# Substitutions in a minibinder against archease

The target is protein archease, from Archaea.

Target sequence: MMKKYEYLEHTADAKFRAFGKTMEEAFSNAALAMFGIITDTEKIEPNVEKRVEVEGEDLSQVLYEYLDELLFQLDTTNFLLNEIKELKIEKADAGYTLEALARGDIYKRGNKKYQVSGNIKSMTYSDMLVEDMPEKCMVQVVVDI

Starting binder sequence: DKEIDKEIDEIRVEALTDLLEYLEFLNKMDLKLTKEEKIARMNAYKTARRKIRVLIYHYKNRQ

In silico complex, binder last:
């Protein structure tokens, strides 16, 4: 019996770090890093704006919910991110709130206006880091692809 | 018939909403899990939640 080849199932992840002088900047750059997995965000036209509002008990949970909400917009409306504007993280008694404006565009399947390749299946908490240091904030995120 | 299809979609949304509540209950169960097991459970729950939210969105907005 001879078999020429065999495909095996392989799970792939993408891990990135995003940086900023503030946590708000690092979170904004994390969204760009995530969408950068599937497209060149600098080439996305800022024709559509989406308001993002999330909350969490700590900054890690807020980071997760924030990126998950952007994936929700991608999955439901085909939204592609160009930039994050006016991102604010506020501490409250019960945790943190985040508000941001996400600017980008809606793409149609089969439309060649934007180069889009690959997939982002889910956010994960795996290996997540949130480091809030003066002038050197960093977040680390793993997504399933 | 469009009226029947709309009623079916409403039932689907209702069932998916009930499923979200049940998944949240499962995620909150006090089990003696390791740190790694808690992370894996949270990842599974949050991913399922988003996928179900997407389905609910589609059924609510295709009418």
């Amino acid at each position: 019996m001879m078999k020429k080849y065999e495909y095996l199932e392989h799970t792939a992840d993408a891990k990135f770090r995003a940086f900023g002088k503030t946590m708000e900047e690092a979170f904004s750059n994390a969204a760009l890093a995530m969408f950068g997995i599937i497209t060149d965000t600098e080439k996305i036209e800022p024709n559509v704006e989406k308001r993002v509002e999330v909350e969490g008990e700590d900054l890690s949970q807020v980071l997760y919910e924030y990126l998950d909400e952007l994936l929700f917009q991608l999955d439901t409306t085909n939204f592609l991110l160009n930039e994050i504007k006016e991102l604010k993280i506020e501490k409250a008694d019960a945790g943190y709130t985040l508000e941001a404006l996400a600017r980008g565009d809606i793409y149609k399947r089969g439309n060649k206006k934007y180069q889009v390749s690959g997939n982002i299946k889910s956010m994960t908490y795996s290996d997540m880091l949130v480091e809030d240091m003066p002038e050197k904030c960093m977040v680390q995120v793993v997504v399933d692809i | 018939d469009k009226e029947i299809d709309k009623e079916i979609d409403e039932i689907r949304v209702e069932a998916l909403t009930d499923l979200l509540e049940y998944l949240e209950f499962l995620n909150k169960m006090d089990l003696k899990l390791t740190k790694e097991e808690k992370i894996a459970r949270m990842n599974a729950y949050k991913t399922a939640r988003r996928k179900i939210r997407v389905l609910i969105y589609h059924y609510k907005n295709r009418q």

All structures and binding changes here come from a computational model, and none is measured.

## Candidate 1: K to E at position 51, Y to V at position 57

Is predicted binding increased, decreased or unchanged by these substitutions?

Prediction: Greatly decreased. In the starting design, Y57 on the binder's second helix rests against target F72 and T76, while binder K51 only grazes target K121. The model cannot place the variant reliably, and neither substitution can be blamed alone. The starting design remains the running best.

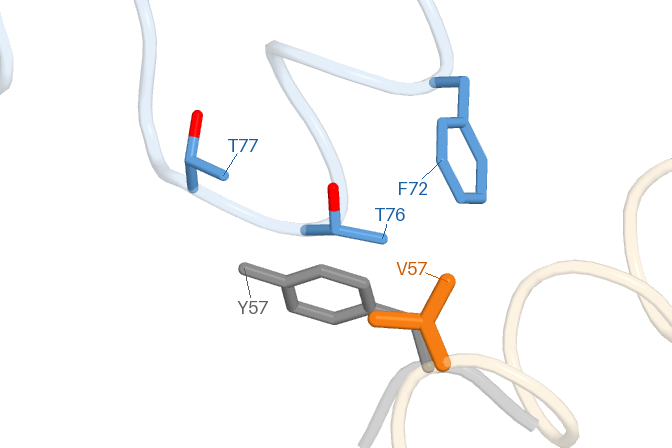
Y to V at position 57 near target F72, T76 and T77, with the old side chain gray, the new one orange and target residues blue. Each close-up shows one of several predicted models, with close polar atoms joined by dashes; a bond that most other predictions lack is treated as absent in the text.

## Candidate 2: M to F at position 42, R to H at position 50

How is this variant expected to fare against the running best?

Prediction: It fares worse. Binder M42 lies against target Y125. Binder R50 contacts target L71, forms salt bridges with D68 and D75, and hydrogen-bonds to the backbone of K121. The variant's position is uncertain, so contacts cannot show which change matters. The pair is dropped.

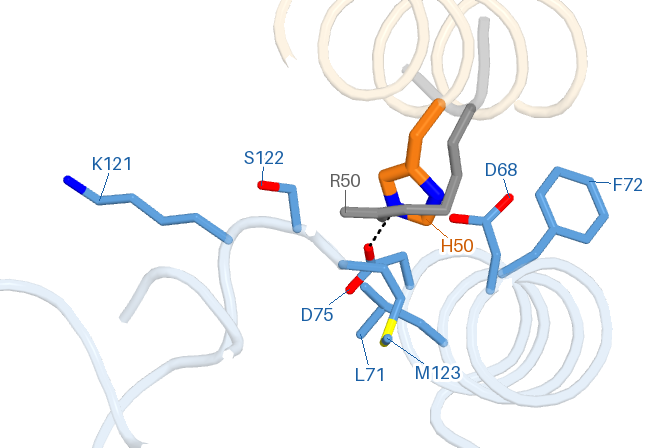
R to H at position 50 near target D68, L71, F72, D75 and K121.

## Candidate 3: K to R at position 46, Y to M at position 57

Is predicted binding lost with these substitutions?

Prediction: Yes, it declines sharply. Binder K46 sits against target Y64 and Y125 and pairs with E65. Arginine keeps that positive charge, whereas methionine at 57 removes the ring beside target F72 and T76. No dependable arrangement emerges to separate their effects, and neither is kept.

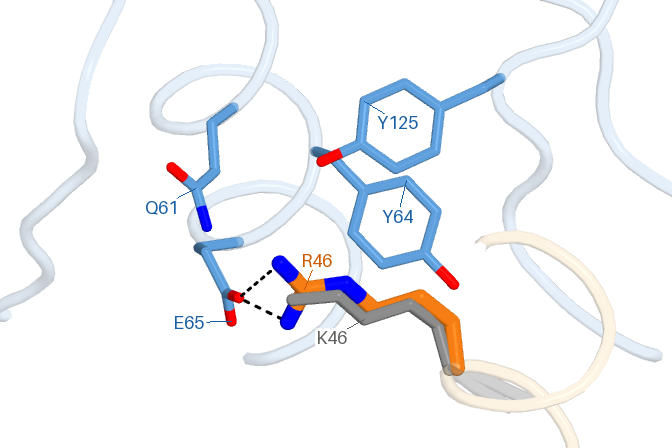
K to R at position 46 near target Y64, E65 and Y125.

## Candidate 4: Y to K at position 57

Is modelled binding enhanced by lysine here?

Prediction: No, it is greatly diminished. The variant has no clear placement on the target. Since this change is made alone, it suggests that a flexible, charged chain poorly replaces the ring lying against target F72 and T76. Binder Y57 stays.

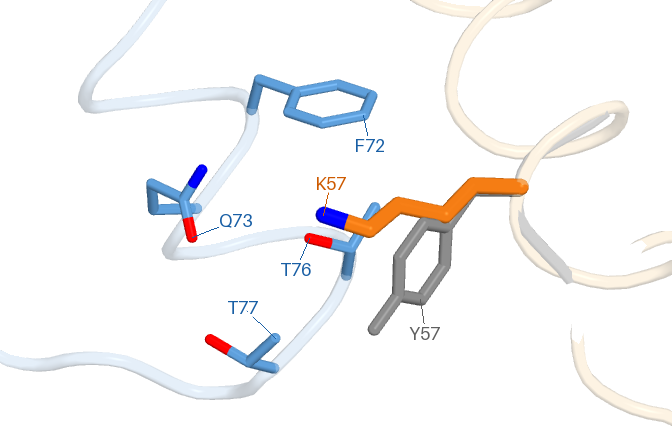
Y to K at position 57, overlaid on the earlier design's pose, near target F72 and T76.

## Candidate 5: N to L at position 43, R to V at position 53

Does this pair increase predicted binding, decrease it or leave it unchanged?

Prediction: It decreases it greatly. Binder N43 nestles against target T124 and Y125, hydrogen-bonding to the Y125 backbone and to S126. Binder R53 pairs with target E69 and leans on F72. Hydrocarbon side chains cannot supply those polar bonds, a plausible cause, although the variant's own contacts are unresolved. The pair is discarded.

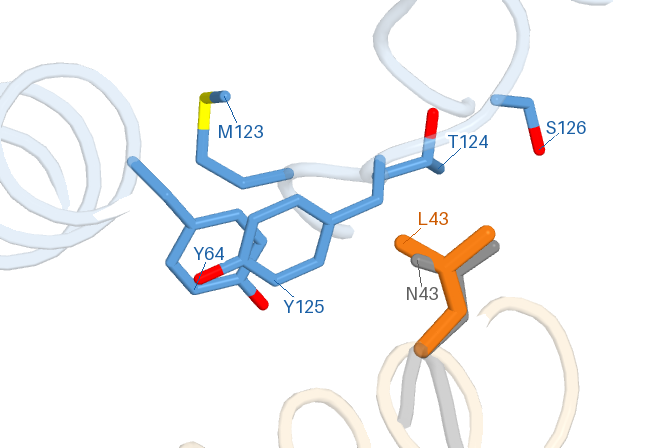
N to L at position 43, overlaid on the earlier design's pose, near target T124, Y125 and S126.

## Candidate 6: R to Y at position 53, Y to T at position 57

How does this variant compare with the running best in the model?

Prediction: It fares far worse. Tyrosine at 53 lacks the charge that pairs with target E69, and threonine at 57 offers less surface to target F72 and T76. Either could matter, but the modelled complex is too uncertain to tell. The starting design stands.

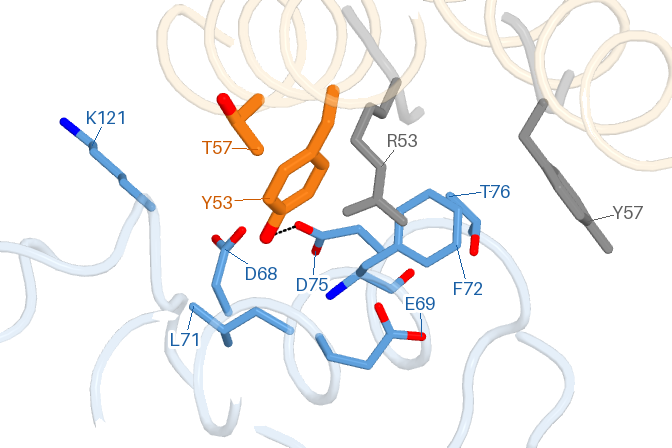
R to Y at position 53 and Y to T at position 57 near target E69, F72 and T76.

## Candidate 7: R to H at position 50

Is computed binding lost with this substitution alone?

Prediction: No, there is a large gain. Arginine's salt bridges to target D68 and D75 become hydrogen bonds from histidine, and its bond to the target K121 backbone disappears. Binder H50 still touches target D68 and L71 and now meets F72 too.

A compact, polar ring may suit this partly acidic, partly hydrophobic spot better than a long charged chain. The result also implicates M to F at position 42 in candidate 2's decline. H50 is carried forward in the new running best.

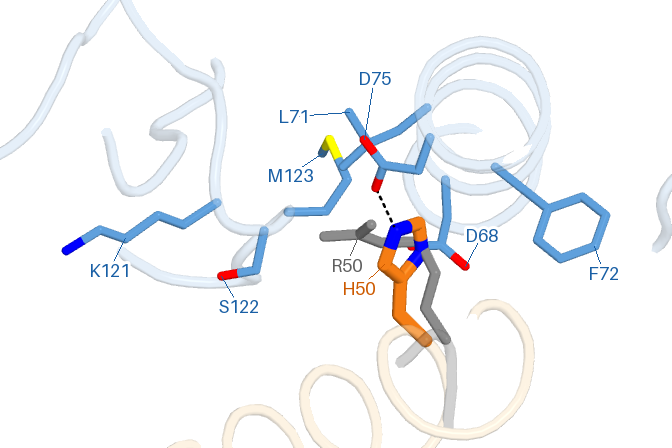
R to H at position 50 among target D68, L71, F72, D75 and K121.

## Candidate 8: Y to L at position 57

Does leucine here enhance predicted binding?

Prediction: No, it is much diminished. Leucine touches target F72 and T76 just as tyrosine does, so the contact partners do not explain the drop. Perhaps a broad, flat ring covers this surface better than a branched chain. Tyrosine is retained.

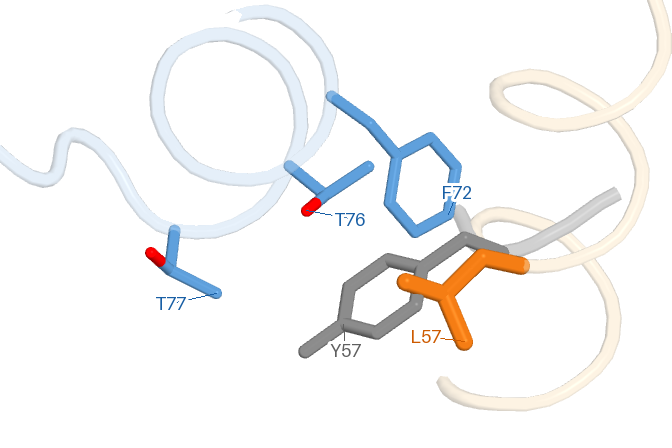
Y to L at position 57 beside target F72, T76 and T77.

## Candidate 9: R to A at position 53, Y to G at position 57

Would you classify predicted binding as increased, decreased or unchanged?

Prediction: Greatly decreased. These substitutions strip away the side chains that cover target F72 and reach E69 and T76, and glycine also tends to destabilize helices. The model finds no convincing fit, and each change's share is unknown. Neither is adopted.

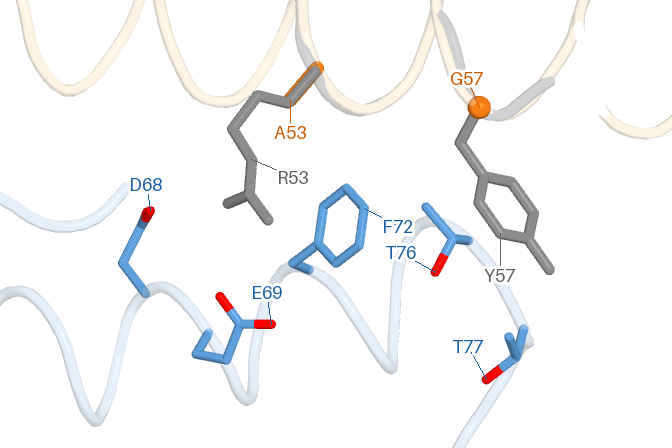
R to A at position 53 and Y to G at position 57, overlaid on the earlier design's pose, near target E69, F72 and T76.

## Candidate 10: Y to N at position 57

How is the asparagine variant predicted to fare against the running best?

Prediction: It fares far worse. Asparagine still reaches target F72 and T76, but it is smaller and more polar than tyrosine. As with leucine, merely touching these residues seems insufficient without the aromatic ring. Binder Y57 remains.

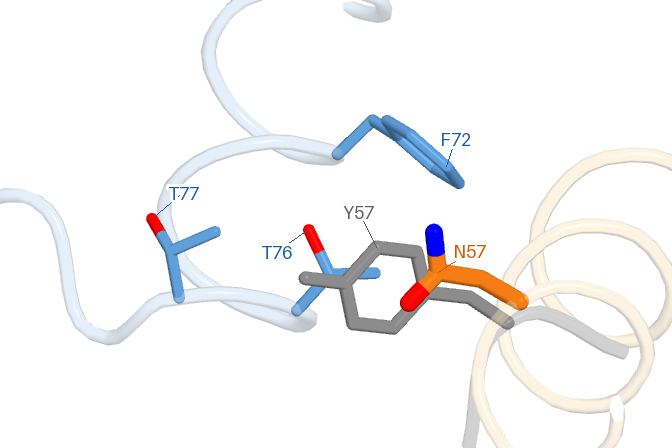
Y to N at position 57 beside target F72, T76 and T77.

## Candidate 11: R to E at position 53

Is modelled binding lost with glutamate here?

Prediction: Yes, it declines steeply. Binder R53 forms a salt bridge with target E69 and rests on F72. The variant cannot be positioned with confidence, but reversing the charge beside target D68 and E69 probably turns attraction into repulsion. Arginine is kept.

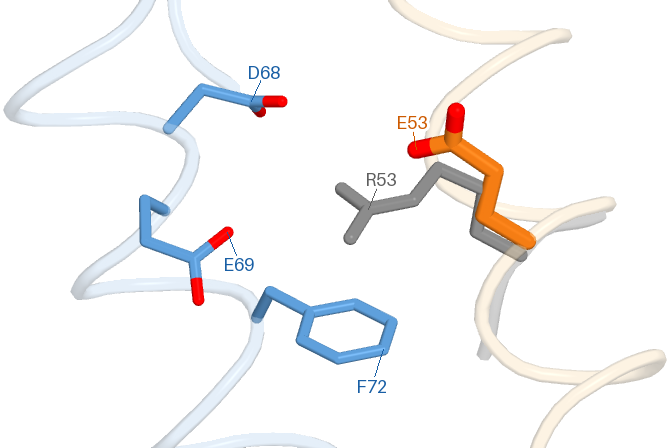
R to E at position 53 near target D68, E69 and F72.

## Candidate 12: T to F at position 47

Is predicted binding enhanced by phenylalanine here?

Prediction: No, it is essentially unaltered. Binder T47 touches target S122 and hydrogen-bonds to it, while phenylalanine keeps only the touch. The bond may contribute little, or the larger side chain may compensate. The running best is unchanged.

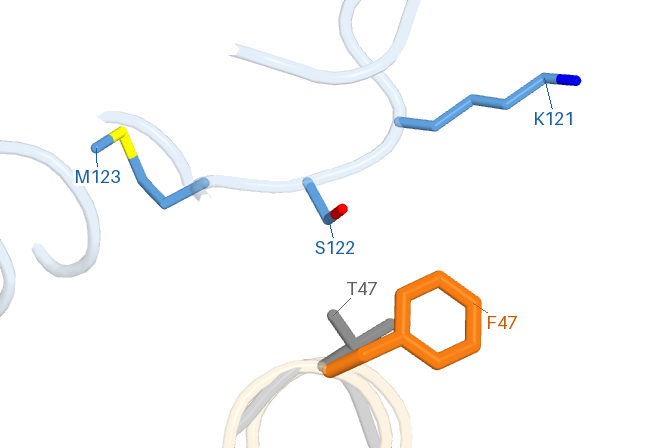
T to F at position 47 near target K121, S122 and M123.

## Candidate 13: N to D at position 43, K to E at position 46

Is computed binding increased, decreased or unchanged by this pair?

Prediction: Greatly decreased. Binder D43 stays against target T124 and Y125 but loses asparagine's hydrogen bonds to the Y125 backbone and S126. Binder E46 still meets target Y64, but puts a negative charge beside E65, lysine's former salt-bridge partner. Binder T47 also loses its packing against target S122. Both substitutions plausibly contribute, and the pair is rejected.

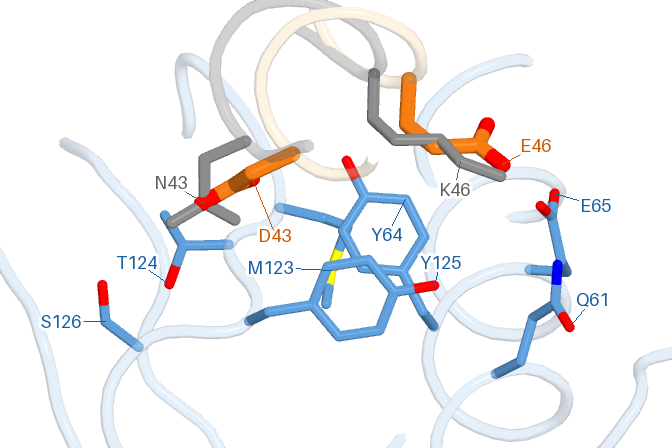
N to D at position 43 and K to E at position 46 near target Y64, E65, Y125 and S126.

## Candidate 14: M to E at position 42, T to S at position 47

How does the model expect this variant to fare against the running best?

Prediction: It fares better. Binder E42 lies against target Y125 as methionine does. Binder S47 gives up threonine's hydrogen bond to target S122 and only brushes that residue and Y64. Elsewhere, binder K46 gains a hydrogen bond to target Y125, while binder K51 loses its bond to the target K121 backbone.

Glutamate one helical turn from binder K46 might help orient that lysine, but neither substitution can be credited alone. Both join H50 in the new running best.

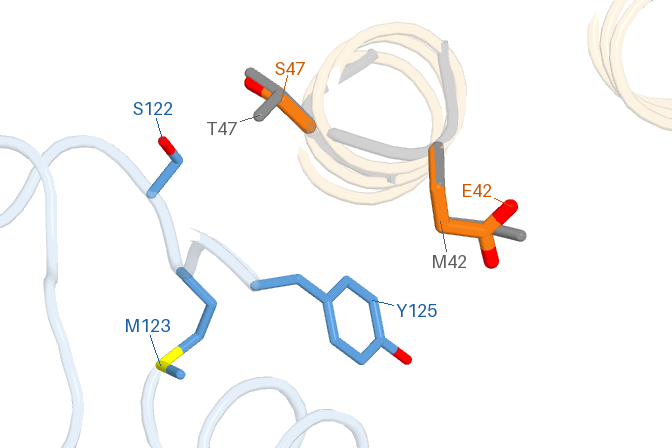
M to E at position 42 and T to S at position 47 near target S122, M123 and Y125.

## Candidate 15: I to L at position 39, H to G at position 58

Is predicted binding lost with this pair?

Prediction: Yes, it declines. Binder L39 settles against target Y125, which isoleucine only skims, and binder K51 regains its hydrogen bond to the target K121 backbone. Glycine at 58 loses histidine's faint contact with target D75 and T76. These contacts do not readily explain the decline, though glycine may loosen the helix. Neither change is kept.

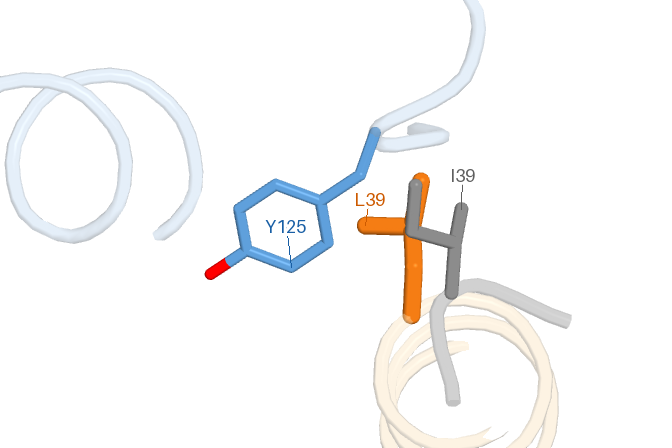
I to L at position 39 beside target Y125.

## Candidate 16: K to E at position 35, Y to F at position 45

Do these substitutions enhance modelled binding?

Prediction: No, it is essentially unaltered. Both positions lie on the binder's second helix, but neither engages the target consistently before or after, which probably explains the indifference. The running best stays as it is.

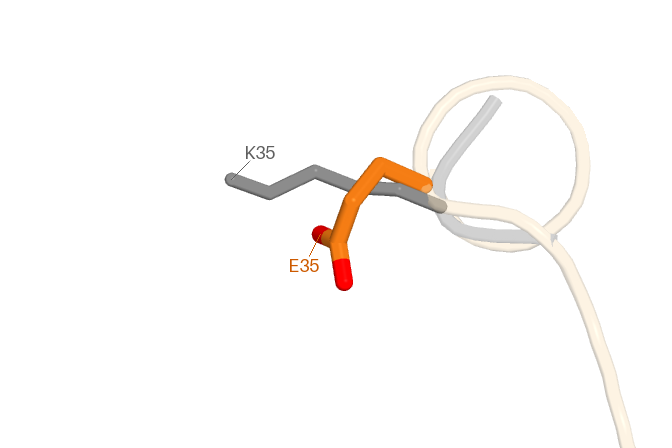
K to E at position 35, with no target residue near enough to draw.

## Candidate 17: Y to L at position 57

With binder E42 and S47 now present, is predicted binding increased, decreased or unchanged by leucine?

Prediction: Greatly decreased. Tyrosine's ring again is removed from target F72 and T76, and this time the model settles on no reliable arrangement. The gain made farther along the helix apparently cannot make up for it. Binder Y57 stays.

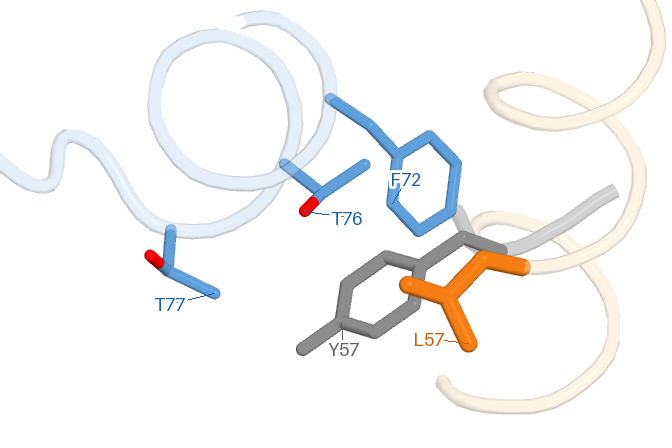
Y to L at position 57 near target F72, T76 and T77.

## Candidate 18: N to D at position 43

How is aspartate alone predicted to fare against the running best?

Prediction: It fares worse. Binder D43 keeps contact with target T124 and Y125, including the hydrogen bond to the Y125 backbone, but loses the bond to S126. Asparagine's amide can both donate and accept hydrogen bonds, which may suit this loop better, and it is retained. The larger drop in candidate 13 hints at an added cost from K to E at position 46, although the backgrounds differ.

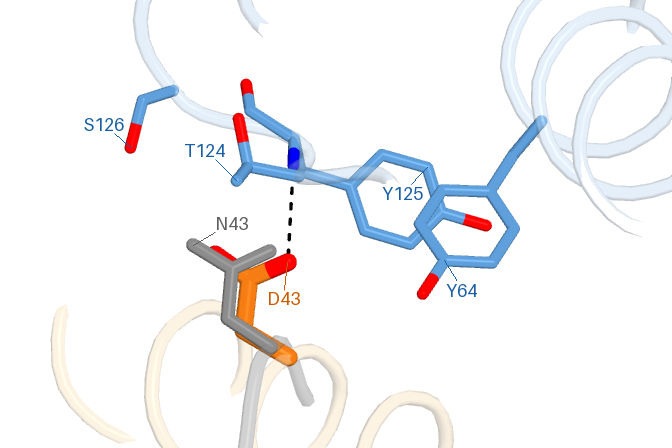
N to D at position 43 near target Y64, T124, Y125 and S126.

## The overall best design

Candidate 14 is the overall best, combining M to E at position 42, T to S at position 47 and R to H at position 50. Its predicted binding is far better than the starting design's, and its interface is modelled with confidence.

Final binder sequence: DKEIDKEIDEIRVEALTDLLEYLEFLNKMDLKLTKEEKIARENAYKSARHKIRVLIYHYKNRQ

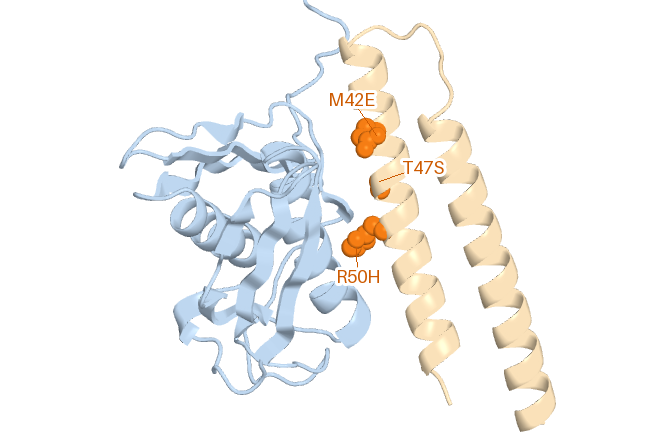
The whole final complex, with the target pale blue, the binder pale orange and side chains that differ from the start as orange spheres.

## What this target wants from a binder

The predictions favor an interface carried by the binder's second helix. Around target F72, they prefer tyrosine at 57, also covering target T76, and histidine at 50, hydrogen-bonding to target D68 and D75. Between them, binder V54 supplies a small hydrophobic contact, though no candidate tests it.

Facing the target's acidic E65, D68 and E69, the favored design presents positive side chains: K46, R49 and R53. The evidence is most direct for R53, since K46 changes only in pairs and R49 is never varied. At the target loop from T124 to S126, the predictions favor asparagine's neutral amide at binder position 43. Binder E42 and S47 are favored as a pair, and position 47 also tolerates phenylalanine.

The predictions argue against removing the ring at 57, placing acidic residues at 43, 53 and probably 46, and using phenylalanine at 42. Glycine in this helix is also suspect, although it appears only alongside other substitutions.